Tuning a minibinder against an ArsR-type helix-turn-helix protein

The target is an HTH arsR-type domain-containing protein, and the sequence here may be just one domain of it. The site combines a helical surface with nearby loops and strands, mixing hydrophobic, polar and charged side chains.

Target sequence: MKTKPIFGVFFREKPAMMLVNLKNAKGEVYASNLAKQIDCTYSHVVKILQQMEKAGLINFDKQGRLKLLTLTKKGSEVAENIEKVKNLL

Starting minibinder, 89 residues: SEEDKRLYAFFLMNKADLVQTLKEQGYTKEAEVVSRILDVFGELVEEKENKEELYDDFFIILEQFEFGDLSVSKLINAFEKLVEKVKNQ

Predicted complex (target, then binder):
Amino acid sequence: MKTKPIFGVFFREKPAMMLVNLKNAKGEVYASNLAKQIDCTYSHVVKILQQMEKAGLINFDKQGRLKLLTLTKKGSEVAENIEKVKNLL
Amino acid sequence: SEEDKRLYAFFLMNKADLVQTLKEQGYTKEAEVVSRILDVFGELVEEKENKEELYDDFFIILEQFEFGDLSVSKLINAFEKLVEKVKNQ
């Protein structure tokens, strides 16, 4: 998902849009889905996701060999507000 | 196809990042082994019709490693087994 250049003045684009994309997803989301969507290495995506989990924005739910990503209530509210700002810009 | 080109480019980006990560962690010899195994993997996969499925097998292993669920030795073993799977198709 692309943002206007001004968005990057206020937000790091990749982490912000990872959270927005997770909120807007139509189904189960894994790290691979987000990595492909934002054209980011798995190593970088996993590091960002672990920071988000520590901040209480997402949870990991182990599904076999992979971890399903879900938003917490706080994560959903953050993603919603980021998206509102994106749409105003 | 355009999707195939994007998959190959995305694979190459993640391979390079993984190899560099292993070197930075002090696994220089293992990084060289991984680089060679994945060079073979990419060459084999590019000759196949089911590229997306085979690249997804790689990304599953990579995700397990990035989340800390595989040791470096288990990572190498998993990639070796993946190459053997592709050879047998």
């Amino acid at each position: 998902m692309k943002t206007k250049p001004i968005f990057g003045v206020f937000f790091r684009e990749k982490p912000a849009m990872m959270l927005v994309n997770l909120k807007n997803a139509k189904g189960e989301v894994y790290a691979s889905n987000l990595a492909k969507q934002i054209d980011c290495t798995y190593s970088h995506v996993v590091k960002i996701l672990q920071q988000m989990e520590k901040a209480g924005l997402i949870n990991f739910d182990k599904q076999g060999r992979l971890k399903l990503l879900t938003l917490t209530k706080k994560g959903s509210e953050v993603a919603e507000n980021i998206e509102k700002v994106k749409n105003l810009l | 196809s355009e999707e195939d080109k994007r998959l190959y480019a995305f694979f190459l980006m993640n391979k390079a990042d993984l190899v560099q990560t292993l070197k930075e962690q002090g696994y220089t010899k293992e990084a060289e082994v991984v680089s060679r195994i994945l060079d073979v993997f990419g060459e084999l996969v590019e000759e196949k019709e089911n590229k997306e499925e085979l690249y997804d097998d790689f990304f599953i292993i990579l995700e397990q490693f990035e989340f800390g669920d595989l040791s470096v030795s288990k990572l190498i073993n998993a990639f070796e087994k993946l190459v053997e799977k592709v050879k047998n198709q």

Every structure and effect on binding below is computed, not measured. The binder starts with helix 1 against the target stretch from Ala35 to Tyr42, while helix 3 reaches across target Tyr42 to target Val46, Phe60 and Arg65 through Lys67. Each change is made to the working design, meaning the best binder so far. Residues belong to the binder unless marked as the target's.

Changing aspartate 57 to glutamate increases the binder's predicted affinity. Asp57, on helix 3, has no stable partner, whereas Glu57 forms a salt bridge with target Arg65. The extra methylene probably brings the same charge within reach. Glu57 joins the working design.

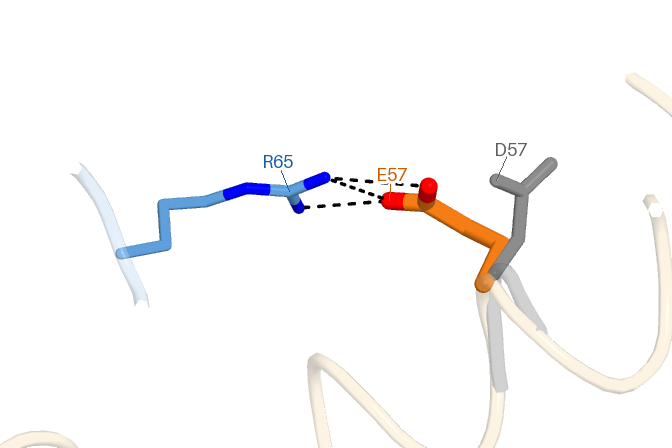
Aspartate 57 to glutamate beside target Arg65, with the old side chain gray, the new one orange and target residues blue. The close-ups each come from a single predicted structure, whose polar contacts are dashed; the discussion ignores those that don't recur across predictions.

Compared with the working design, a binder carrying phenylalanine 10 to aspartate and methionine 13 to histidine shows a large loss of predicted affinity. On helix 1, Phe10 rests against target Ala35, Lys36 and Tyr42, while Asp10 holds no lasting contact. His13 keeps methionine's contact with target Thr41 but loses target Cys40. Removing the ring is a plausible cause, though the changes cannot be separated.

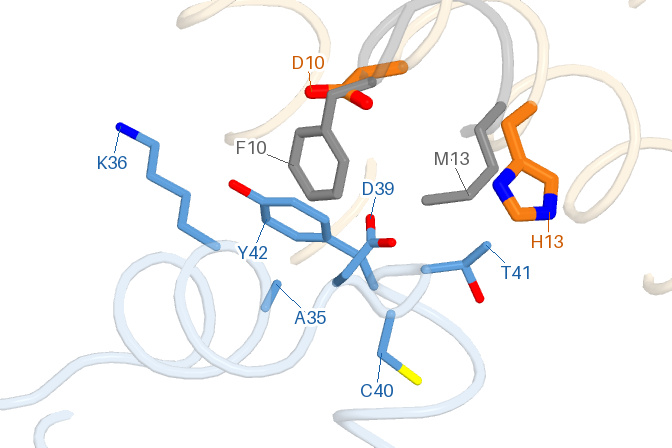
Phenylalanine 10 to aspartate and methionine 13 to histidine, with target Ala35, Lys36 and Asp39 through Tyr42.

With asparagine 14 to alanine and glutamine 64 to asparagine, the interaction is predicted to be strongly disfavoured. Asn14 touches target Thr41 and hydrogen bonds to the backbone of target Tyr42, and Gln64 lies against target Arg65. Alanine's side chain cannot make that bond, and asparagine is shorter than glutamine. Either might matter, but this design cannot be placed reliably on the target.

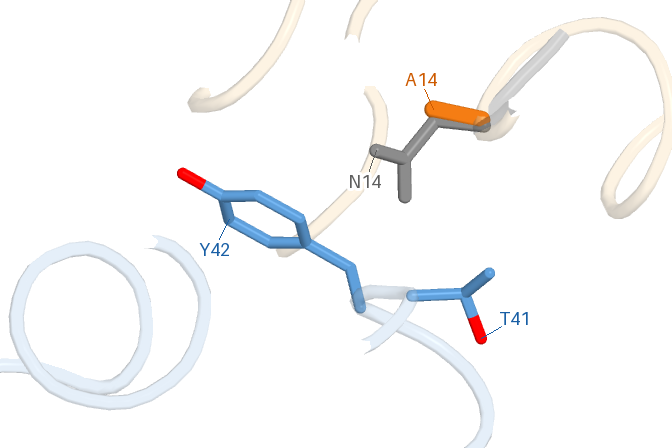
Asparagine 14 to alanine, overlaid on the working design's pose, with target Thr41 and Tyr42.

If phenylalanine 10 to leucine and isoleucine 60 to valine were introduced, predicted binding would be compromised. Leu10 keeps target Lys36 but misses target Ala35 and Tyr42, while Val60 on helix 3 still meets target Arg65 and Leu66. Contacts around target Thr41 and Ser43 also rearrange. Leucine may be too small to replace the ring, although valine could share the blame.

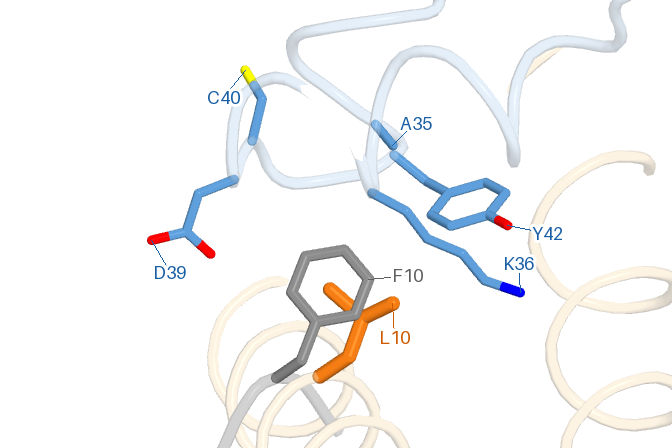
Phenylalanine 10 to leucine, with target Ala35, Lys36, Asp39, Cys40 and Tyr42.

Introducing methionine 13 to lysine and glutamate 66 to phenylalanine raises the computed affinity. Lys13 keeps target Thr41 and trades packing against target Cys40 for a salt bridge to target Asp39 and a hydrogen bond to its backbone, despite the like charge of target Lys14 nearby. On helix 3, Phe66 gives up glutamate's hydrogen bond to target Ser43 but still covers target Tyr42, Ser43 and Val46, a patch that plausibly suits a ring. Both changes carry forward, and neither can be credited alone.

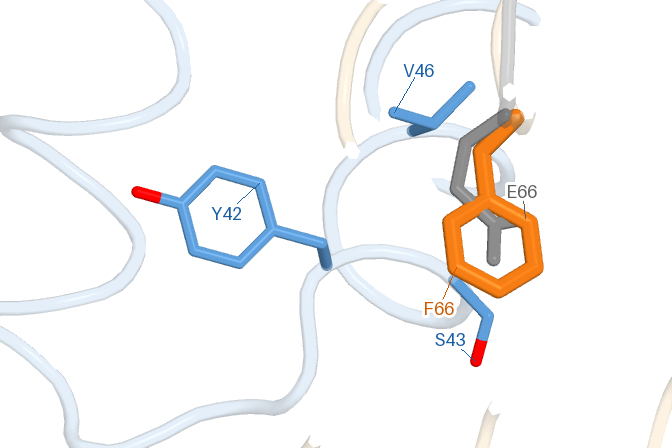
Glutamate 66 to phenylalanine, with target Tyr42, Ser43 and Val46.

Relative to the working design, the binder with asparagine 14 to tyrosine shows a steep drop in modelled affinity. Tyr14 leans on target Tyr42 but loses the bond to its backbone and the contact with target Thr41. Phe10 also parts from target Ala35, Asp39 and Cys40, suggesting that the bulky ring unsettles helix 1. New hydrogen bonds from Asp17 and Glu63 do not compensate.

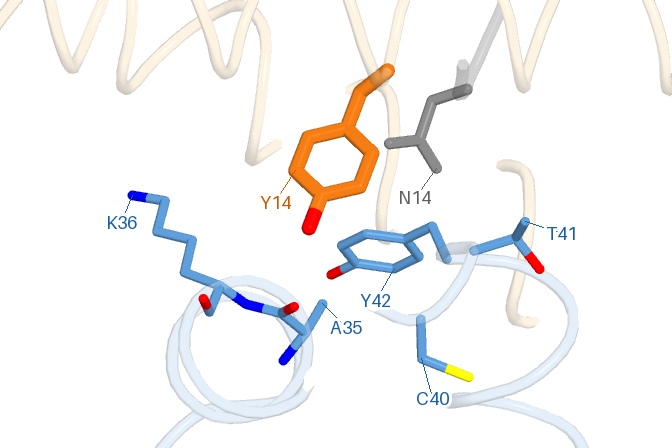
Asparagine 14 to tyrosine, with target Ala35, Lys36 and Cys40 through Tyr42.

Under phenylalanine 67 to isoleucine, the interaction is expected to be heavily disfavoured. Phe67, near the end of helix 3, nestles against target Val46, Phe60 and Lys67. Ile67 reaches only the lysine, so being hydrophobic is apparently not enough here.

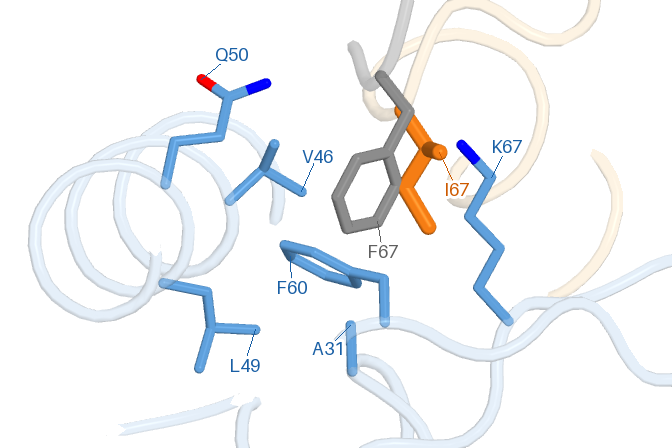
Phenylalanine 67 to isoleucine, with target Val46, Phe60 and Lys67.

Were the change phenylalanine 67 to methionine instead, predicted binding would suffer, though less severely. Met67 retains target Val46 and Phe60 and lets go of target Lys67. A long, flexible chain seems to replace part of the ring's reach, but Phe67 stays.

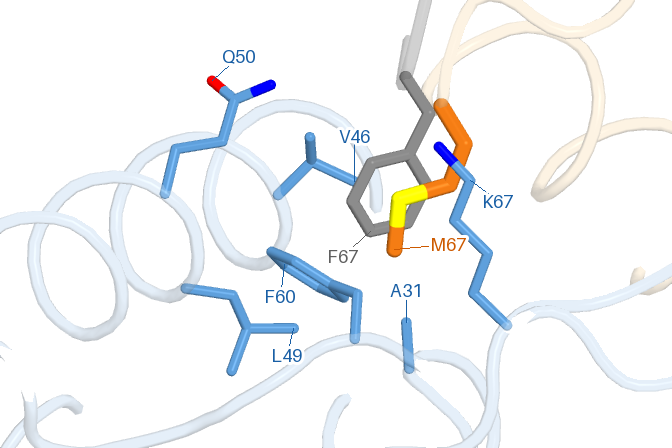
Phenylalanine 67 to methionine, with target Val46, Phe60 and Lys67.

Combining aspartate 56 to glutamate with phenylalanine 67 to isoleucine greatly decreases predicted affinity. Glu56, on helix 3, preserves aspartate's salt bridge to target Lys36. Ile67 now touches target Val46 and Lys67 but again misses target Phe60. Isoleucine alone already causes a large loss, and the longer acid does not rescue it.

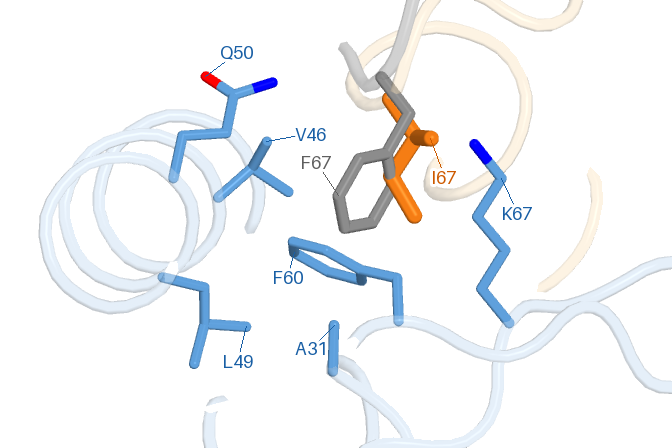
Phenylalanine 67 to isoleucine, among target Val46, Leu49, Phe60 and Lys67.

Next to the working design, the binder carrying leucine 62 to valine shows essentially no change in computed affinity. Either side chain touches target Tyr42 from helix 3, which suggests some freedom in size. The working design keeps Leu62.

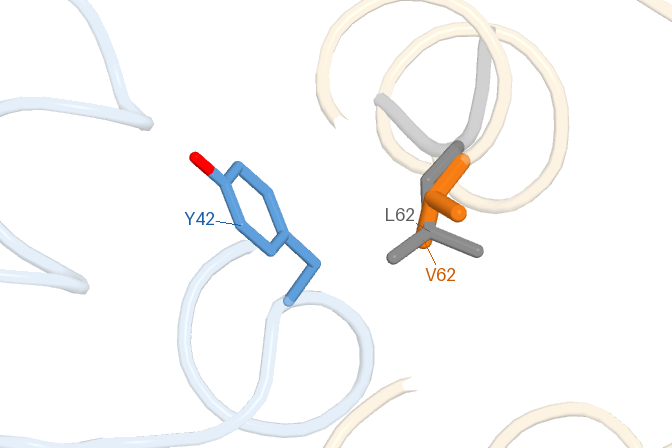
Leucine 62 to valine, beside target Tyr42.

With glutamate 57 to tryptophan, isoleucine 60 to aspartate and glutamate 63 to phenylalanine, the modelled interaction is strongly disfavoured. The original residues supply the salt bridge to target Arg65 and packing against target Ala31, Tyr42, Arg65 and Leu66. Swapping charged and hydrophobic character along helix 3 could spoil that fit, but no trustworthy bound arrangement emerges to show how.

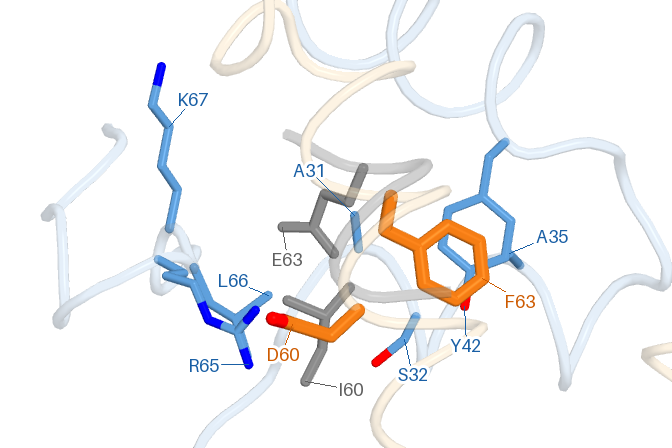
Glutamate 63 to phenylalanine and isoleucine 60 to aspartate, overlaid on the working design's pose, with target Ala31, Tyr42, Arg65 and Leu66.

If aspartate 56 to alanine, leucine 62 to lysine and aspartate 69 to glutamate were made together, binding would be expected to weaken badly. They remove the acid paired with target Lys36, put a charge where leucine meets target Tyr42, and lengthen a loop residue that only grazes target Lys67. The binder's placement is too uncertain to single out a cause.

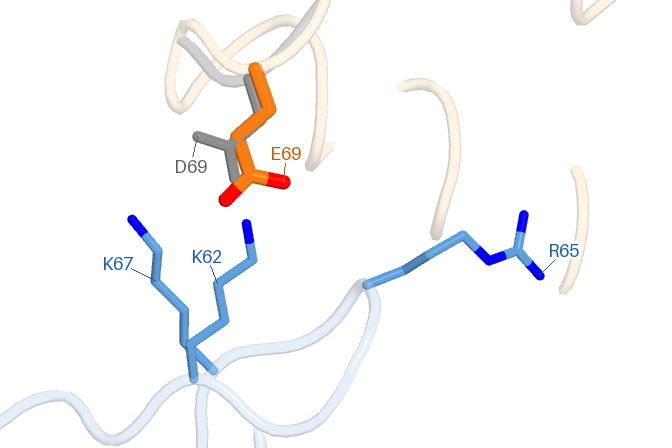
Aspartate 69 to glutamate, overlaid on the working design's pose, with target Lys62, Arg65 and Lys67.

Changing aspartate 17 to histidine sharply lowers predicted affinity. Both residues touch target Thr41 from helix 1, but only aspartate hydrogen bonds to target Ser43. Glu63 also loses target Leu66. A compact carboxylate probably suits the serine hydroxyl better than an imidazole ring does.

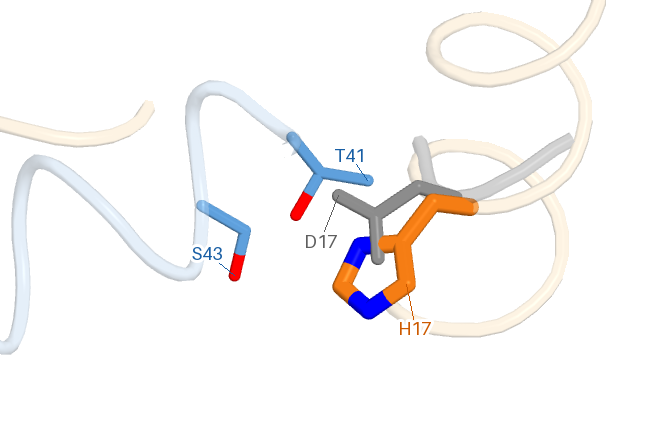
Aspartate 17 to histidine, with target Thr41 and Ser43.

Compared with the working design, the binder carrying asparagine 14 to glutamine, valine 40 to lysine and phenylalanine 79 to leucine shows a gain in predicted affinity. Gln14 keeps asparagine's contacts, adds a hydrogen bond to the backbone of target Cys40 and packs against target Tyr42. Asp17 gains a bond to the backbone of target Ser43, while Lys13 loses its backbone bond but no longer sits near target Lys14. Positions 40 and 79, on helices 2 and 4, make no persistent target contact before or after. The longer amide is a tempting explanation, but it is never tested alone, and all three changes carry forward.

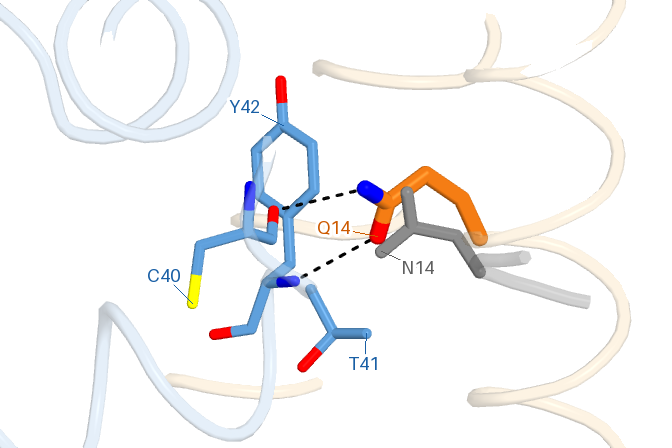
Asparagine 14 to glutamine, with target Cys40, Thr41 and Tyr42.

Under leucine 62 to isoleucine, the interaction is predicted to be about the same. Isoleucine meets target Tyr42 as leucine and valine do, so the exact aliphatic shape seems unimportant. Leu62 remains.

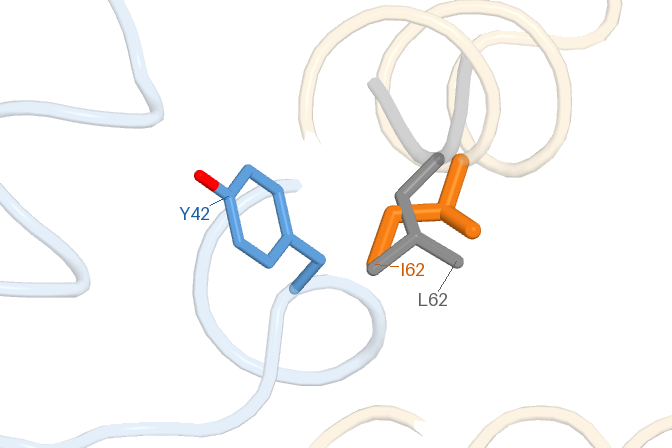
Leucine 62 to isoleucine, beside target Tyr42.

If glutamine 14 to methionine and aspartate 17 to glutamate were introduced, computed binding would be severely compromised. Met14 still touches target Tyr42 but loses target Thr41 and the bonds to the target backbone. Glu17 keeps aspartate's contacts and adds a bond to the backbone of target Tyr42. That points toward the missing amide, without clearing the longer acid.

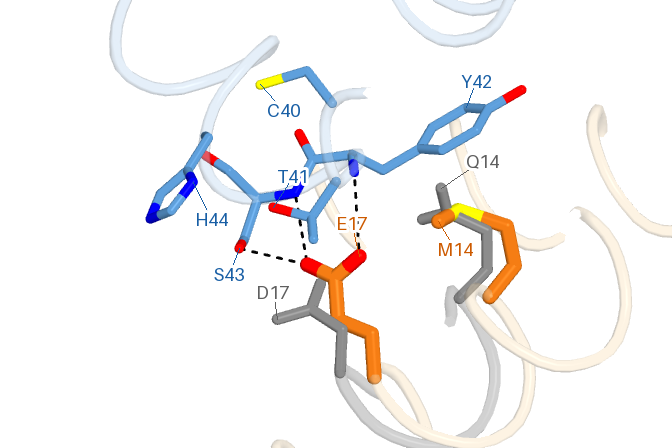
Aspartate 17 to glutamate and glutamine 14 to methionine, with target Cys40 through His44.

Pairing glutamine 14 to methionine with phenylalanine 67 to threonine greatly reduces modelled affinity. Met14 lies against target Thr41 and Tyr42 without glutamine's hydrogen bonds. Thr67 makes a backbone hydrogen bond to target Lys67 but none of the ring's packing, and Phe66 loses target Val46. Both changes plausibly contribute.

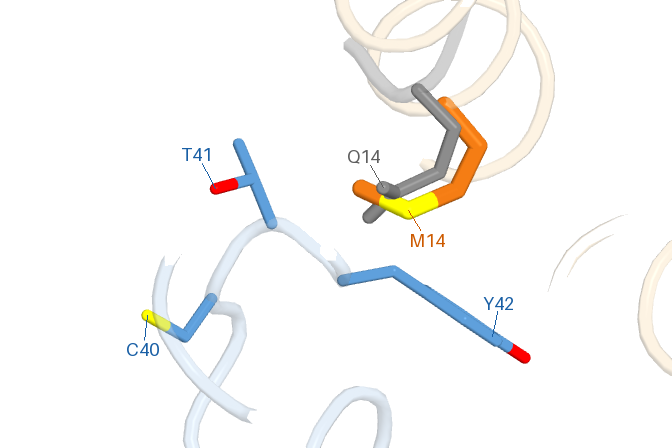
Glutamine 14 to methionine, with target Cys40, Thr41 and Tyr42.

Against the working design, the binder with phenylalanine 67 to valine shows a large loss of predicted affinity. Val67 keeps target Val46 but reaches neither target Phe60 nor target Lys67. Like isoleucine and threonine, it branches close to the backbone and appears too short to span this patch.

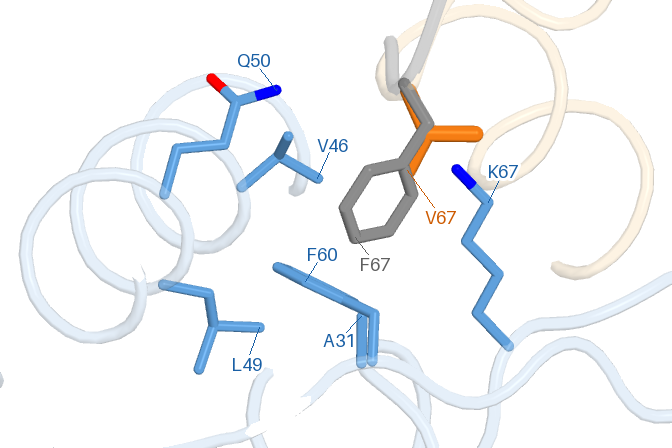
Phenylalanine 67 to valine, with target Val46, Phe60 and Lys67.

The best design overall carries Lys13, Gln14, Lys40, Glu57, Phe66 and Leu79. It is predicted to bind far better than the starting design, and its interface is modelled with confidence.

Final sequence: SEEDKRLYAFFLKQKADLVQTLKEQGYTKEAEVVSRILDKFGELVEEKENKEELYDEFFIILEQFFFGDLSVSKLINALEKLVEKVKNQ

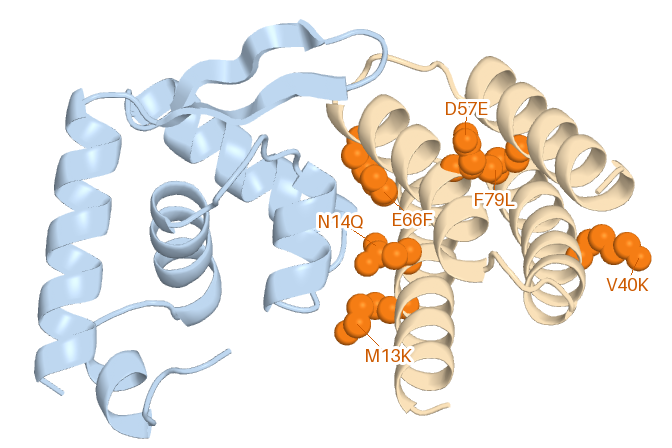
The final complex, with the target pale blue, the binder pale orange and side chains that differ from the start as orange spheres.

On helix 1, the predictions favour an aromatic ring followed by well-placed polar groups. Phe10 covers target Ala35, Lys36, Asp39 and Tyr42, and Lys13 pairs with target Asp39. An amide at 14 bonds to the target backbone, and aspartate at 17 bonds to target Ser43. The evidence for Phe10, Lys13 and glutamine over asparagine comes only from combined changes.

On helix 3, they favour acids at 56 and 57 facing target Lys36 and Arg65, with glutamate's reach at 57. Ile60, Glu63 and Gln64 together cover target Arg65 and Leu66, while Phe59, Leu62, Glu63 and Phe66 surround target Tyr42. Position 62 accepts leucine, valine or isoleucine, but 67 prefers phenylalanine, which spans target Val46, Phe60 and Lys67. The predictions argue against short branched residues at 67, losing the amide at 14 or the acid at 17 and, less certainly, shrinking Phe10 or putting charges at 60 and 62.